Target: DUF5615 domain-containing protein

Target sequence: MRFLVDAQLPPALARYLSSAGHQAEHVYDIGLAAASDRIIWNYAVSNHAAIFTKDEDFVSMVGTSADAPPIVWVRVGNIGKQALLTWIEPMMARIISEIEAGEKLIEIT

Starting nanobody, numbered sequentially along the chain: QVQLVESGGGMVQPGGSLRLSCAASGFDFGDYAMAWVRRAPGKGPEWVSTIFSFSGTTYYADSVKGRFTISRDNAKNTLYLQMNSLKPEDTALYYCARVTYLGEYWSVSNLGYWGQGTQVTVSS

In silico complex, binder last:
């Protein structure tokens, strides 16, 4: 599936998802690092991508749109990229399964 | 190119133990989740176990849980399967595979780059 990783998460997460057989981009890869949440949202909708974000604003946008892309809301503090990958890896099968089942908001803590 | 070479199979009596090895080359082994799959005579592939690359989290099929232990040595690019308390129904060709699509970890369709397999035969 396709993923878009927001600016507050490291590019390493997009690289990990790509190595795991998905099509993943970081907002830096596509020139959207300084873009508004609406621009990032519209890109994800147009490209059928799920968004990985720490940003609560995407969460509130899900409730107001029939076309919402899946939002993976990453609720972890500031940690290094290696610690993030170690923490998120055991959850990824569940995250992907919930997206495939049609969930629009996946909160991970 | 990706290569996986299984070894350590053999004949063993019920209740015995074997340790399988899988030598990996042609990719950054430490970046990928890895799995064991087996094919019993006349049957399709059965997922056995998966180990994740970063967390080291492990998963097992119910039929082997408590008896088999998956492990890895990323410095040696080697995957292992310790098989204890072996039963006749464990008789199969055992394959090492790389997880090529991160999804349901018990789905063999998410695995690729299978080796040639190593035979395990459990009989009196």

All structures and outcomes here come from computed predictions, not from measurements.

## Round 1

Is it correct to say that the S53->F + Y59->E + G103->T variant outperforms the starting nanobody in predicted binding?

Result: Incorrect; it underperforms. Neither design can be placed reliably on the target, so contacts offer no explanation, and no single mutation can be blamed. The start remains the running best.

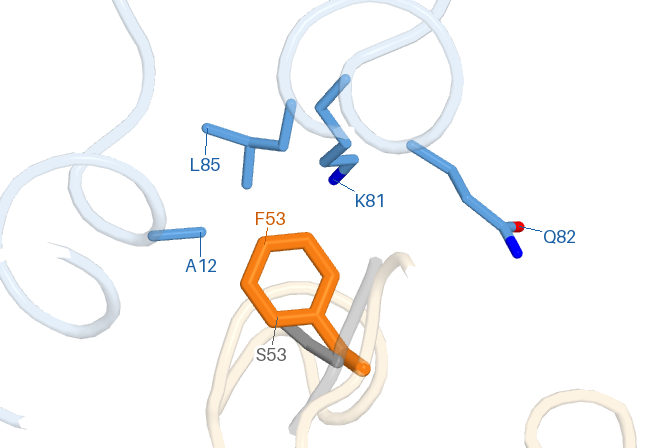
S53->F near target A12, K81, Q82 and L85, with the old binder laid onto the new pose (old side chain gray, new orange, target residues blue). In every panel, a dashed line is a polar contact in that particular model; the text follows the consensus of the predictions, so the two can differ.

## Round 2

Judge the F54->R variant: does predicted binding drop?

Result: Yes, it drops. An aromatic ring in CDR2 gives way to a flexible, positively charged side chain. The binding position is uncertain both before and after, leaving the cause open.

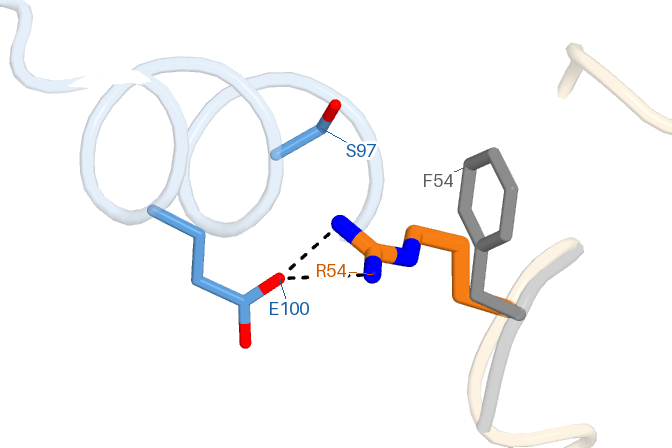
F54->R near target S97 and E100, with the old binder laid onto the new pose.

## Round 3

What's the predicted binding outcome of E104->T?

Result: An improvement. The nanobody now takes a well-defined position, with T104 in CDR3 resting against I96 and S97 on a target helix. A short, neutral threonine plausibly suits this partly hydrophobic patch better than a charged glutamate. This variant becomes the running best.

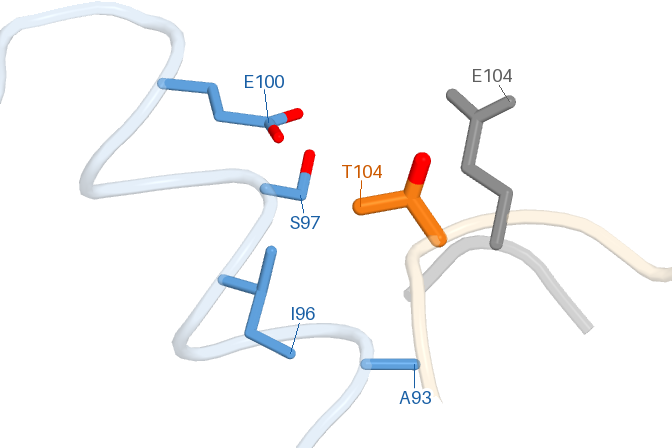
E104->T beside target A93, I96, S97 and E100.

## Round 4

Does S53->A weaken or strengthen the modelled association with the target?

Result: It strengthens it, and A53 is kept. In CDR2, serine makes both side-chain and backbone hydrogen bonds to target E89. Alanine retains only the backbone bond, and binder L102 also loses its packing on target M92. These losses do not explain the gain, but they suggest the hydroxyl is dispensable.

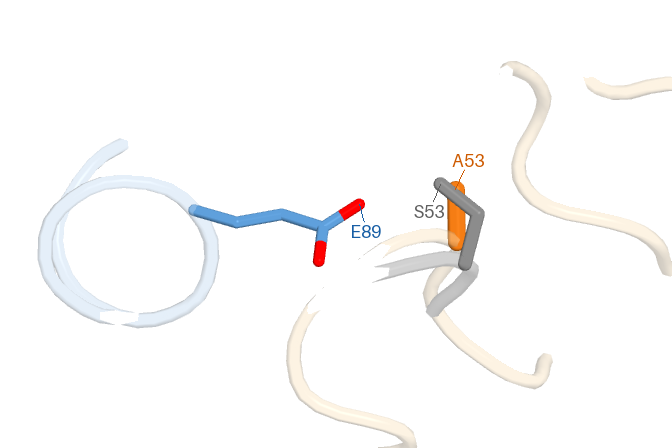
S53->A beside target E89.

## Round 5

Is D31->Y + T57->V + L102->I predicted to outperform the running best?

Result: Yes, it does better, and all three mutations carry forward. In CDR1, D31 only grazes target S19, whereas Y31 lies against target R15 and Y16 and makes a backbone hydrogen bond to S19. Nearby, binder D28 gains a salt bridge with target R15.

In CDR2, valine replaces threonine's hydroxyl with a methyl, and a faint touch on target P90 becomes packing. In CDR3, I102 keeps leucine's backbone hydrogen bonds to target A20 and H22 and adds packing on A20. Since the mutations arrive together, none can claim the credit alone.

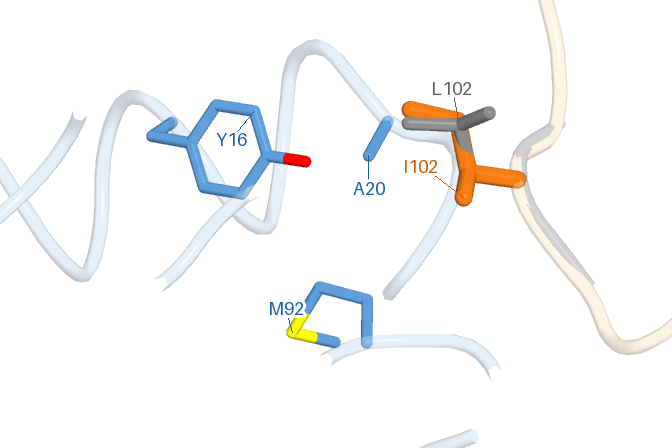
L102->I beside target Y16, A20 and M92.

## Round 6

Judge Y59->R: does computed binding drop?

Result: Yes, it drops, so Y59 stays. Neither residue at this CDR2 position holds a lasting contact with the target, but binder V57 loses its packing on target P90. The effect may be indirect, with tyrosine helping to support the loop.

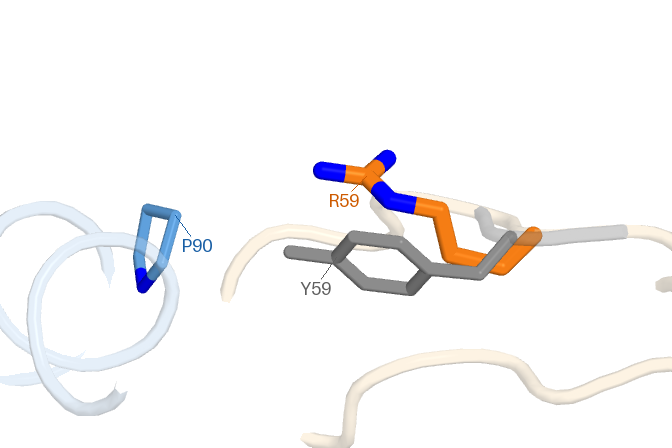
Y59->R with target P90.

## Round 7

What's the expected effect of F54->D on binding?

Result: A large reduction. Binder F54 nestles among target Y16, Q82, L85, T86 and E89, with a backbone hydrogen bond to E89. With aspartate, the nanobody has no reliable placement. Losing the ring probably leaves this site between helices unfilled, while bringing a negative charge close to that of E89.

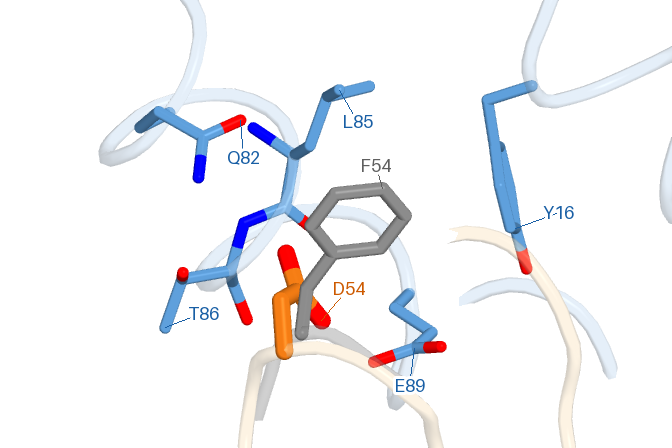
F54->D laid onto the earlier design's pose, among target Y16, Q82, L85, T86 and E89.

## Round 8

Does F52->R weaken or strengthen the predicted association?

Result: It weakens it greatly. The CDR2 phenylalanine lies against target E89 and P90, and the arginine variant finds no convincing binding position. Arginine might seem a natural partner for glutamate, but the ring's broad nonpolar face appears to matter more here than a possible charge pair.

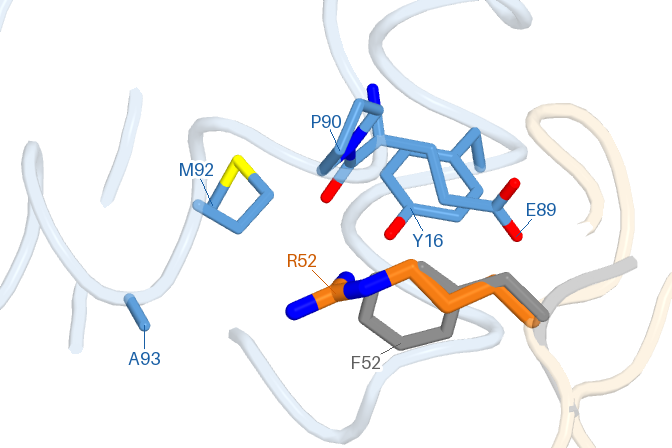
F52->R laid onto the earlier design's pose, near target Y16, E89, P90, M92 and A93.

## Round 9

Is it correct to say that Y31->F + F52->K + T100->Y beats the running best in modelled binding?

Result: Incorrect; it falls far short. Beforehand, binder Y31 contacts target R15, Y16 and S19, binder F52 covers target E89 and P90, and T100 in CDR3 skims target S19, A20 and G21. The variant's placement is too uncertain to assign contacts. Another positive charge replacing F52 echoes round 8, though the other mutations may contribute.

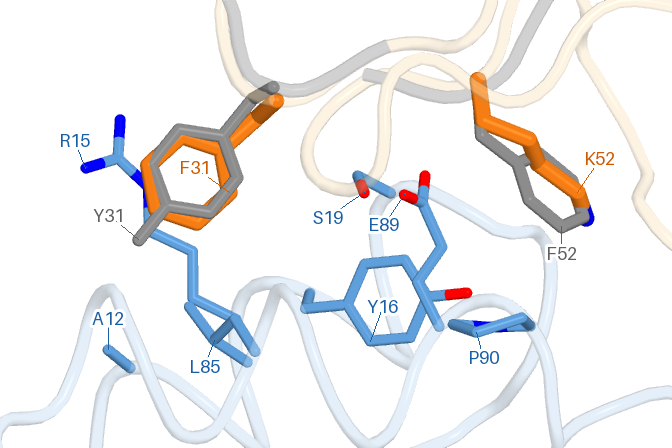
Y31->F + F52->K with target A12, R15, Y16, S19, L85, E89 and P90.

## Round 10

Judge Y32->A: is binding expected to drop?

Result: Yes, it drops. Y32 in CDR1 leans on target S19, while alanine makes no stable contact. Binder D28 loses its salt bridge to target R15, and binder V57 its packing on target P90. Binder Y31 gains packing on target L85 and binder T100 a backbone hydrogen bond with target G21, but these apparently do not compensate.

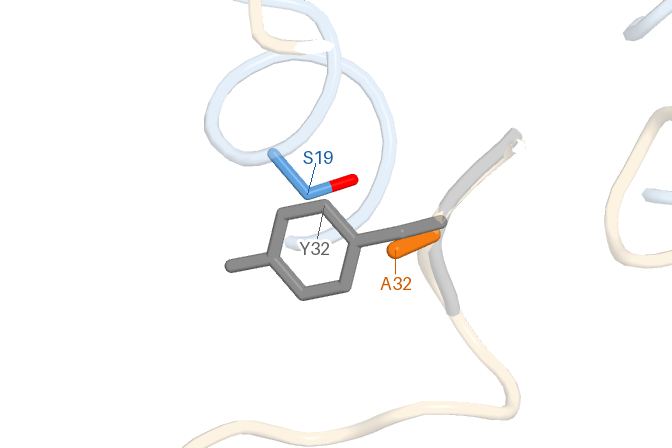
Y32->A beside target S19.

## Round 11

What's the computed binding outcome of I102->V?

Result: An improvement, and V102 joins the running best. Valine, one carbon smaller, preserves the packing on target A20 and the backbone hydrogen bonds to target A20 and H22. Binder T104 now also reaches target A93, while binder V57 no longer packs against target P90. The smaller side chain may let CDR3 settle more comfortably.

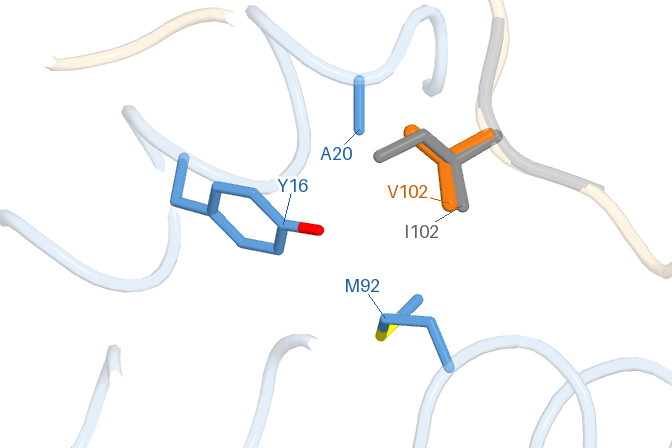
I102->V beside target Y16, A20 and M92.

## Round 12

Does Y101->W weaken or strengthen the modelled association?

Result: It weakens it sharply. Both rings at this CDR3 position sit against G21 and H22 in a target loop, so the contacts do not account for the difference. Tryptophan's extra bulk or the missing hydroxyl could be responsible.

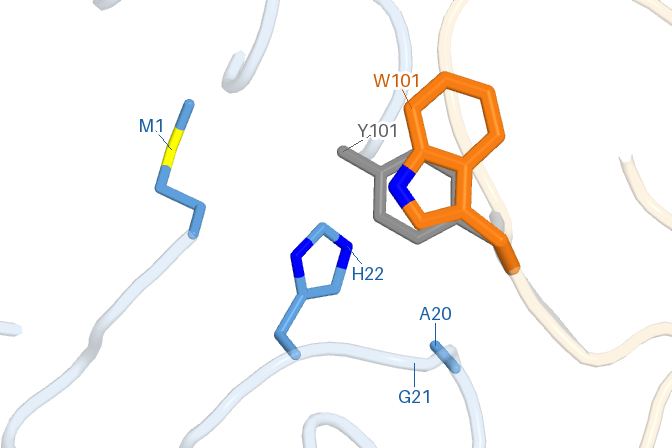
Y101->W beside target M1, A20, G21 and H22.

## Round 13

Is T100->P predicted to outperform the running best?

Result: No, it underperforms by a wide margin. Both residues merely brush target A20 and G21, but farther along CDR3, T104 loses its packing on target I96 and S97. Proline restricts the backbone and lacks an amide hydrogen, so it may reshape the loop.

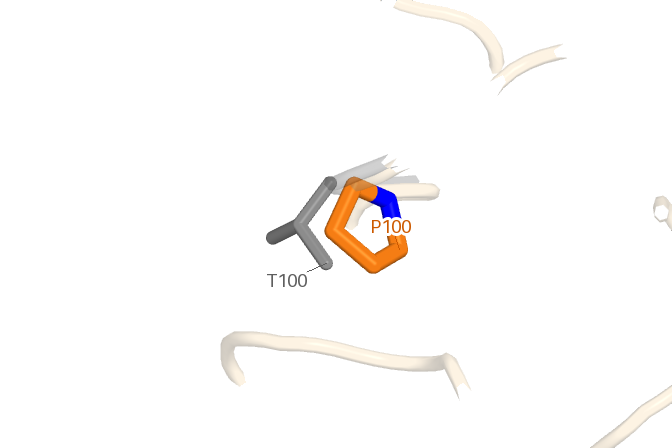
T100->P, with no target residue near enough to be drawn.

## Round 14

Judge Y31->D: does predicted binding drop?

Result: No, it holds about steady, and the running best keeps Y31. Aspartate only grazes target S19, giving up the backbone hydrogen bond there and the packing on target R15 and Y16. The salt bridge from binder D28 to target R15 goes too. These contacts seem to add little, which suggests that the gain in round 5 owes more to the other mutations.

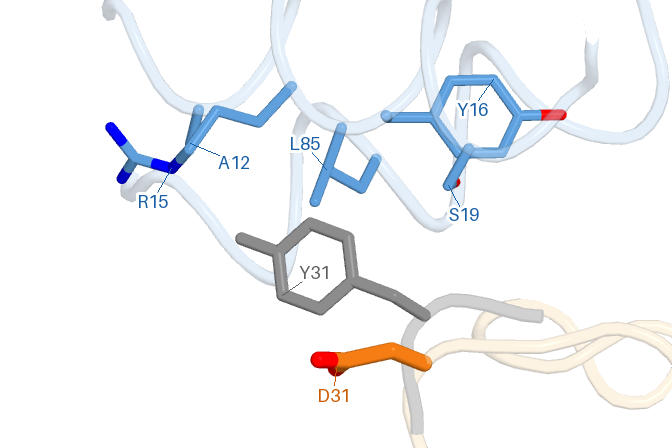
Y31->D with target A12, R15, Y16, S19 and L85.

## Round 15

What's the modelled binding outcome of F54->T?

Result: A large reduction. Threonine keeps the backbone hydrogen bond to target E89 and adds one from its side chain, but of the ring's broad packing only that on target T86 remains. Binder D28, Y31 and A53 lose contacts with target R15, Y16 and E89, respectively, although binder V57 regains target P90. With arginine and aspartate also faring worse, this site seems to favor a large hydrophobic ring.

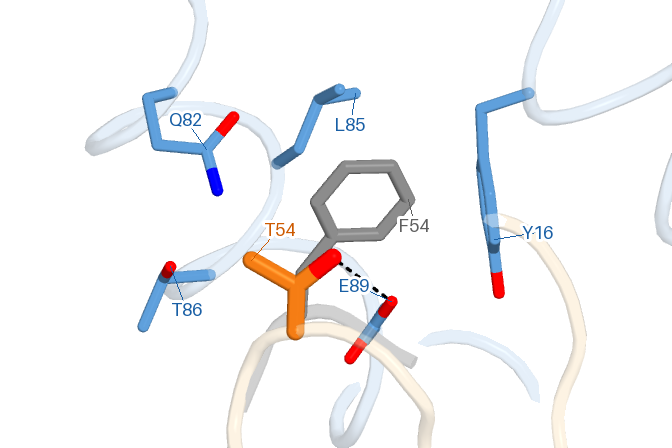
F54->T among target Y16, Q82, L85, T86 and E89.

## Round 16

Does S55->I weaken or strengthen the predicted association?

Result: It weakens it greatly. S55 in CDR2 fits against target T86 and P90 and hydrogen-bonds to target E89 through both backbone and side chain. The isoleucine variant cannot be placed with confidence. It lacks the hydroxyl and is probably too bulky for this spot.

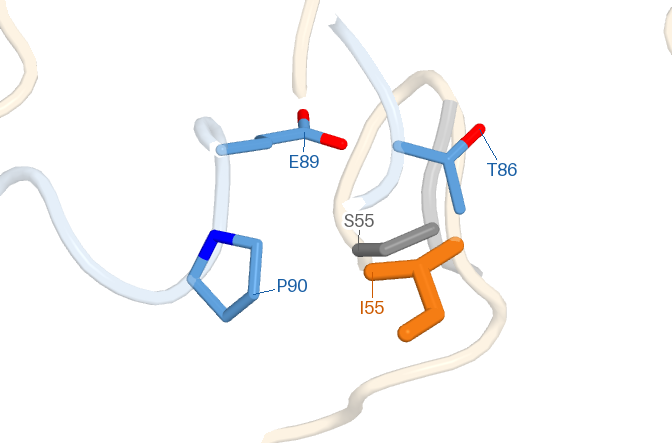
S55->I beside target T86, E89 and P90.

## What the predictions favor

The best design overall is the round 11 variant, D31->Y + S53->A + T57->V + L102->V + E104->T. It ranks far above the start in predicted binding, and its interface is modelled with confidence.

Final sequence: QVQLVESGGGMVQPGGSLRLSCAASGFDFGYYAMAWVRRAPGKGPEWVSTIFAFSGVTYYADSVKGRFTISRDNAKNTLYLQMNSLKPEDTALYYCARVTYVGTYWSVSNLGYWGQGTQVTVSS

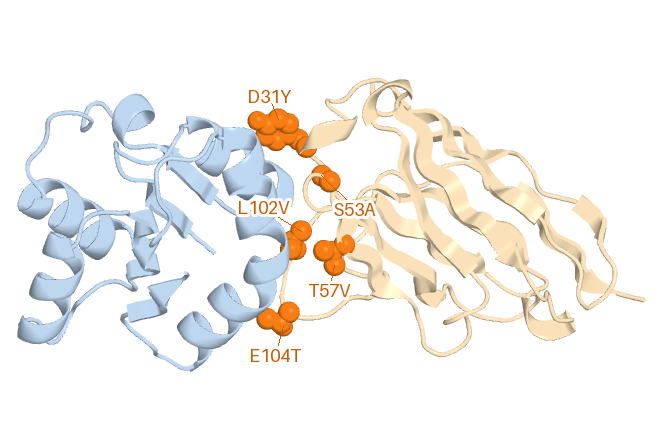
The final complex, with the target pale blue, the binder pale orange and side chains that differ from the start as orange spheres.

In CDR2, the predictions favor aromatic packing and hydrogen bonds around target E89. Binder F52 covers target E89 and P90, while binder F54 fills the site lined by target Y16, Q82, L85 and T86. The neighboring binder residues do best small, with alanine at 53 and a hydrogen-bonding serine at 55.

In CDR3, they favor tyrosine at 101 against target G21 and H22, a compact valine at 102 with backbone bonds to target A20 and H22, and a neutral threonine at 104 against target A93, I96 and S97. In CDR1, Y32 on target S19 is worth keeping, whereas position 31 accepts tyrosine or aspartate about equally.

On the binder, the predictions argue against charge at 52 or 54, a small polar residue at 54, glutamate at 104, and extra bulk at 55 or 101. They also disfavor arginine at 59 and proline at 100, even though those positions hardly meet the target.